# Designing a minibinder for a DprA winged helix domain

The target is a DprA winged helix domain-containing protein from Chloroflexota.

Target sequence: MPRREWSRPFPEIKAQILRVLQTDTAHSSDTLVQATGLPFEDVISALRMLRHSGELDFEPEWAGEGVMSAAHNVRLREPNPSSQDH

Starting binder: EIYVYDYEEALDAIYGLIEKGKNADILIYADMTVDDFYAIIEDLRKYFLYDVEILSVRIEEENGKKNSVFKIKVSDGGKEVILTIKLLKLNQ

Backbone model:
């Protein structure tokens, strides 16, 4: 079973992505890679997981094989107090 | 109950359950071996920095087939979940 290697602990990746999203309002996976300096695969995987958990949202772009190649309109899902429990 | 087919699905499911704060014992059927599952546990500890406690391990026999069943507690220091993982693949 292929394992995923992260360049650093996930909480650090998550914190960097969320910090950028709190500072600026318009982001994609590409601008998040540029702003954080994180590897593309770390950003893409983290965005997928954070959307799955309900912490952020975006519109996915799929490659021809159904692999997510980009994320657009990345935004925090929990603007207080409008967050909902999932 | 949840069914996961690979490494990424298992991570997604476990991460989502902890972050949503589900308190119920959740049953996960995992299409992986015991060795694969220990790799999941290792990576939860190493990359996600979770505290993972194995509460019990038992063997269930069904139609002559033996499946390992793990009960684990996963915690981030505040939130925690109890998971029952039924492994569907035998070690090689």
């Amino acid at each position: 079973m292929p394992r995923r290697e992260w360049s650093r602990p996930f909480p650090e990746i998550k914190a960097q992505i969320l910090r950028v999203l709190q500072t600026d309002t318009a982001h994609s996976s590409d601008t998040l890679v540029q702003a954080t300096g994180l590897p593309f695969e770390d950003v893409i995987s983290a965005l997928r997981m954070l959307r799955h958990s309900g912490e952020l949202d975006f519109e996915p772009e799929w490659a021809g094989e159904g692999v997510m190649s980009a994320a657009h309109n990345v935004r925090l899902r929990e603007p207080n107090p409008s967050s909902q429990d999932h | 109950e949840i069914y996961v087919y690979d490494y990424e699905e298992a991570l997604d499911a476990i991460y989502g359950l902890i972050e949503k704060g589900k308190n119920a014992d959740i049953l996960i059927y995992a299409d992986m071996t015991v060795d694969d599952f220990y790799a999941i546990i290792e990576d939860l500890r190493k990359y996600f920095l979770y505290d993972v406690e194995i509460l019990s391990v038992r063997i269930e026999e069904e139609n002559g087939k033996k499946n390992s069943v793990f009960k684990i507690k996963v915690s981030d220091g505040g939130k925690e979940v109890i998971l029952t993982i039924k492994l569907l693949k035998l070690n090689q």

Every structure and binding effect here is computed, and however plausible, none has been measured.

## D12E

Q: What does D12E do in the binder's first helix?

A: Predicted binding is improved. Like aspartate, glutamate forms a salt bridge with target R48 and touches H52. It also reaches target M49, as does binder L11, and adds a backbone hydrogen bond with H52. The extra length probably improves the fit, and this candidate becomes the current lead.

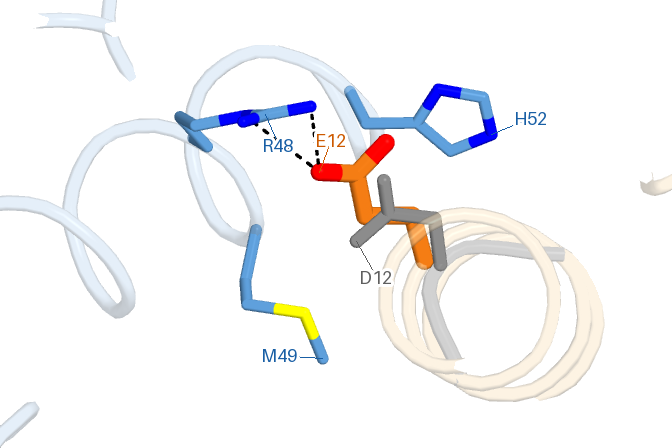
D12E beside target R48, M49 and H52, with the old side chain gray, the new one orange and target residues blue. Only one of the repeated predictions is pictured each time, with dashes for its possible hydrogen bonds; the text goes by what most predictions agree on, which may be fewer bonds.

## E19H

Q: How does E19H fare further along that helix?

A: It makes a better predicted binder and is kept. Glutamate paired with target K14 but sat near the like-charged E55. Histidine gives up the salt bridge and rests against target S53 and E55, while binder K20 leaves S53. Relief from repulsion may outweigh the losses.

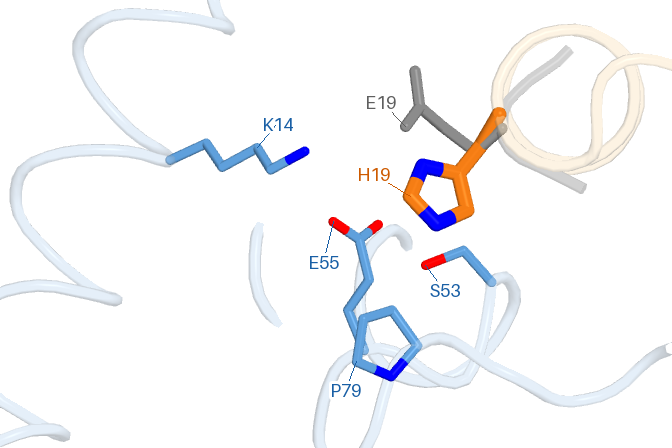
E19H with target K14, S53, E55 and P79.

## A13Y

Q: What happens with A13Y, also in the first helix?

A: Predicted binding is reduced. Tyrosine leans on target H52, which alanine only grazed, and binder L49 gains target P11. However, binder Y7 loses target R4 and binder M32 loses target M1, suggesting that the bulky ring shifts the interface.

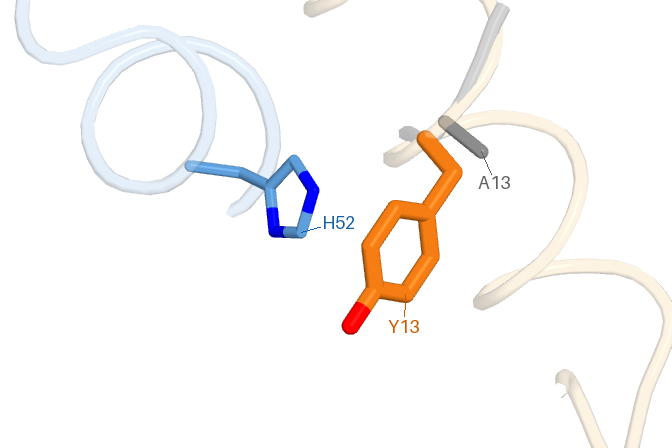
A13Y beside target H52.

## L49E

Q: What about L49E, in the loop after the binder's second helix?

A: This swap is predicted to be damaging. Both side chains touch target P9, but a charged group probably suits proline's nonpolar ring less well. Elsewhere, binder E12 fits closer against target R48, while binder L11 loses target M49.

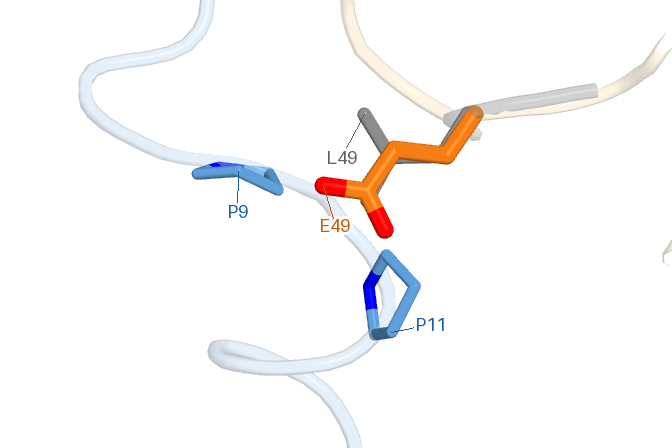
L49E with target P9 and P11.

## E8Q

Q: What follows when E8Q removes a charge from the first helix?

A: Predicted binding is greatly improved. Glutamate began with a salt bridge to target R48, but in the current lead it only brushes R4, S45 and R48. Glutamine nestles against target M1, S45 and R48 and hydrogen-bonds to S45, including its backbone. An amide can donate hydrogen bonds, unlike a carboxylate, which may explain the gain.

Binder D6 also gains a hydrogen bond to target M1's backbone, and binder Y7 trades target M1 and R4 for P2. The swap is carried forward.

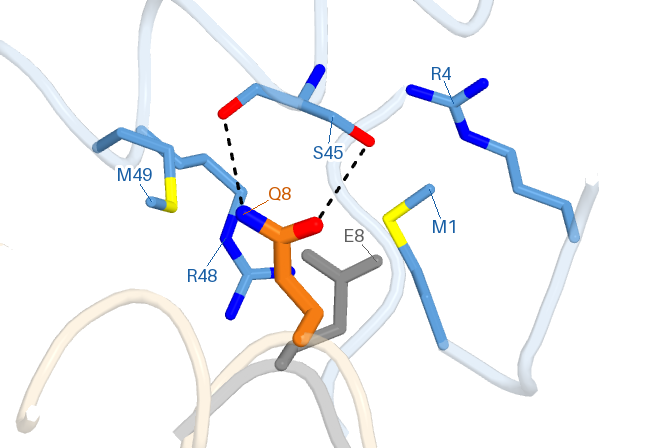
E8Q among target M1, R4, S45, R48 and M49.

## L11D

Q: How does the first helix respond to L11D?

A: The candidate is a much poorer predicted binder. Leucine lies against target W6 and M49, whereas aspartate keeps only M49. Hydrogen bonds from binder D6 to target M1 and binder Y7 to target W6 also disappear. A short, charged side chain seems ill suited to this greasy patch.

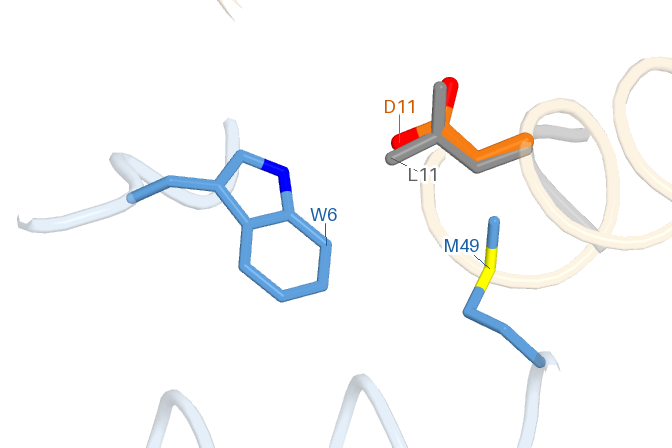
L11D with target W6 and M49.

## Q8Y

Q: What does Q8Y do at the same site as E8Q?

A: Predicted binding is sharply reduced. Tyrosine touches target R4 but abandons glutamine's contacts with M1, S45 and R48. Binder Y7 and L11 also lose their interactions with target W6. The ring probably cannot fit where the slender amide bonds to S45.

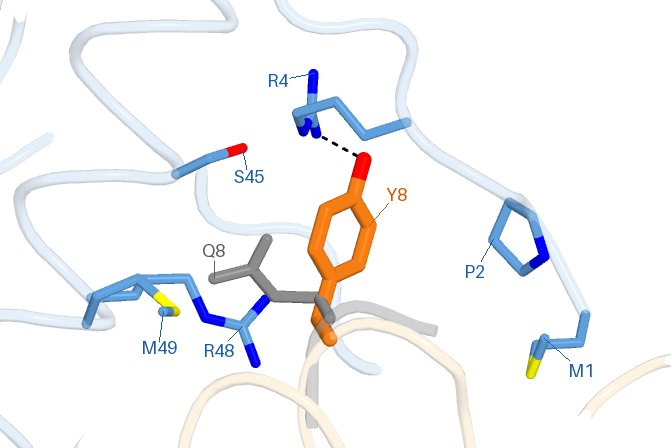
Q8Y among target M1, P2, R4, S45, R48 and M49.

## L11F

Q: And if L11F puts a ring at binder position 11?

A: It is predicted to be damaging, though less so than L11D. Phenylalanine retains target M49 but loses W6. Binder Y7's hydrogen bond to W6 and binder E42's salt bridge to target R3 go too. Shape apparently matters here alongside hydrophobicity.

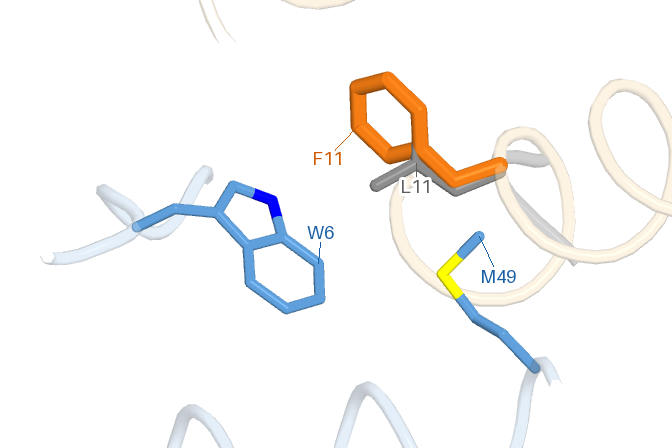
L11F with target W6 and M49.

## K22E

Q: What comes of K22E, a charge reversal in a binder loop?

A: Predicted binding is essentially unchanged. Neither residue makes lasting contact with the target, so the charge probably matters little. The current lead stands.

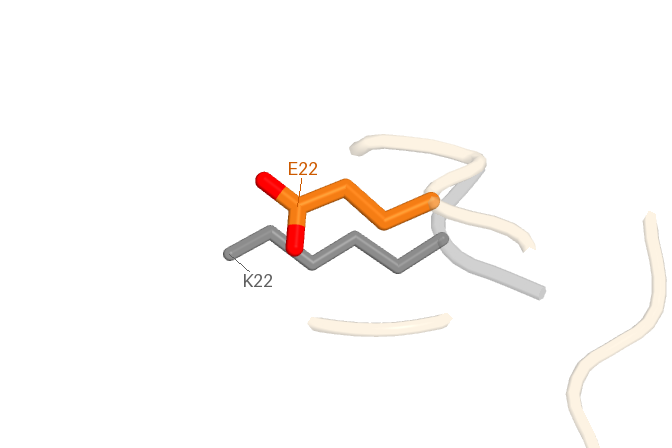
K22E, with no target residue near enough to draw.

## G16L

Q: What happens when G16L adds a side chain to the first helix?

A: The swap is predicted to be tolerated, but is not adopted. Glycine skims target H52 and S53, while leucine settles against H52. Binder E42 loses its salt bridge to target R3, perhaps offsetting any gain.

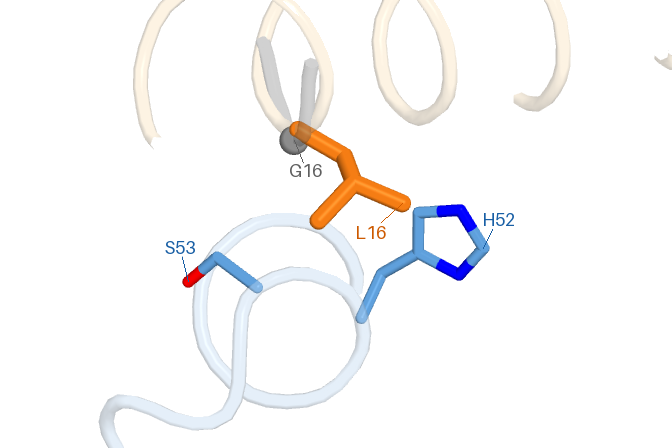
G16L beside target H52 and S53.

## Y50F

Q: How does Y50F, removing a hydroxyl from a binder loop, turn out?

A: Predicted binding stays about level. Neither ring holds on to the target, and although binder L11 loses target W6, no clear penalty follows. Tyrosine stays.

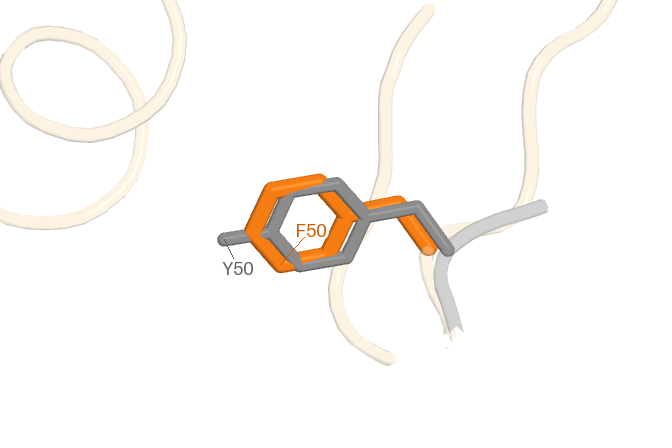
Y50F, with no target residue close enough to show.

## K89G

Q: What is the effect of K89G, near the binder's C-terminus?

A: It is predicted to be neutral and is set aside. Neither lysine nor glycine engages the target consistently from this loop.

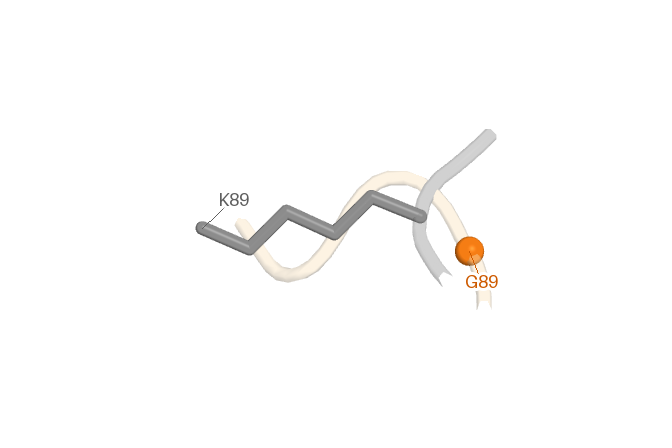
K89G, with no target residue in drawing range.

## E12M

Q: What does E12M make of binder position 12?

A: It gives a poorer predicted binder. Methionine still touches target R48, M49 and H52, and makes a backbone hydrogen bond with H52, but cannot form glutamate's salt bridge to R48. Binder L11 also loses target W6. Together with D12E, this suggests that the position benefits from both reach and negative charge.

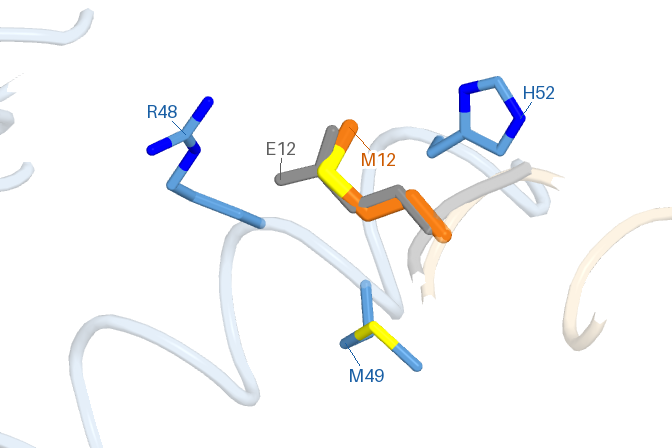
E12M with target R48, M49 and H52.

## F48K

Q: What results from F48K, at the end of the binder's second helix?

A: The swap is predicted to be severely damaging. Phenylalanine sits against target W6, F10 and M49, while lysine turns to P9 and P11. Neighboring binder residues pick up contacts, but the hydrogen bonds from binder D6 to target M1 and binder Y7 to target W6 break. Removing the ring probably leaves a hydrophobic hollow unfilled.

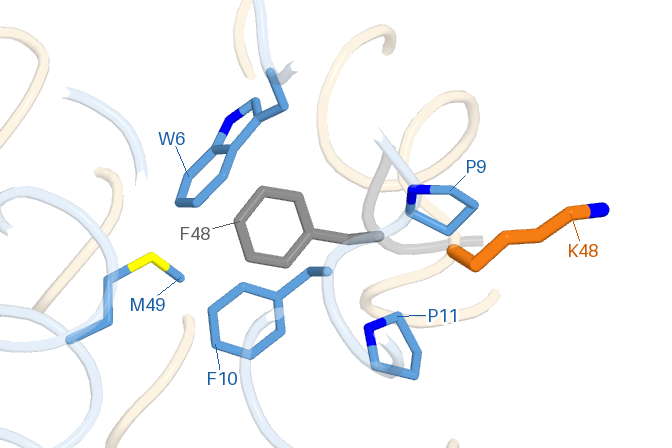
F48K among target W6, P9, F10, P11 and M49.

## A39Y

Q: How does A39Y play out in the second helix?

A: Predicted binding is about the same. Tyrosine touches target R3 just as alanine does, and gains no new partner. The current lead keeps alanine.

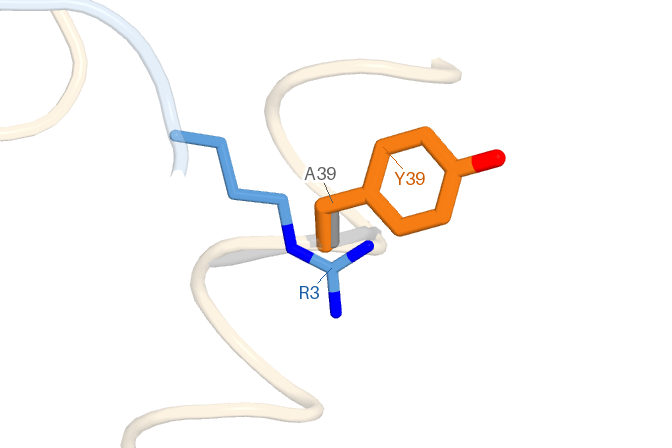
A39Y beside target R3.

## A39L

Q: What about A39L at that position?

A: This candidate is also a comparable predicted binder and is not kept. Leucine again meets only target R3, whose flexible side chain may accommodate neighbors of various sizes.

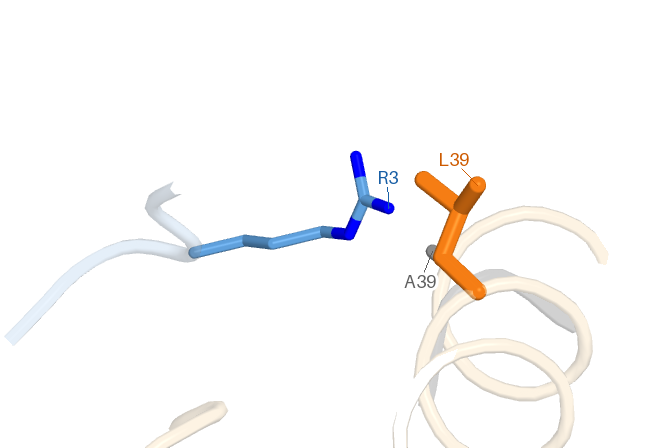
A39L beside target R3.

## The resulting design

The best candidate carries E8Q/D12E/E19H. It is a far better predicted binder than the starting design, and its interface is modelled with confidence.

Final binder: EIYVYDYQEALEAIYGLIHKGKNADILIYADMTVDDFYAIIEDLRKYFLYDVEILSVRIEEENGKKNSVFKIKVSDGGKEVILTIKLLKLNQ

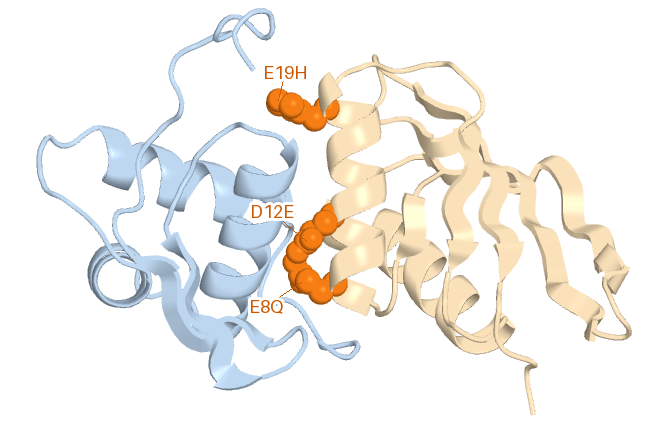
The whole final complex, with the target pale blue, the binder pale orange and side chains that differ from the start as orange spheres.

## What this target wants

The predictions favor well-fitted hydrophobic side chains against target W6, F10 and M49, supplied by binder L11 and F48, with binder L49 beside target P9. Around them, they favor glutamine at binder position 8 to hydrogen-bond with target S45, glutamate at 12 to pair with target R48, and histidine over glutamate at 19, near target E55.

Other modelled contacts were never varied directly. Binder D6 and Y7 hold the target's N-terminal stretch, and binder E42 and D43 pair with target R3. Binder Y15 spans target F10, M49, L50 and S53 while hydrogen-bonding to K14 and E55, and binder Y47 makes a backbone hydrogen bond with target F10.

The predictions argue against the charged replacements tried at binder positions 11, 48 and 49, bulky rings at 8, 11 and 13, and losing the acid at 12. Binder positions 16, 22, 39, 50 and 89 accept the swaps tried, with no clear predicted gain.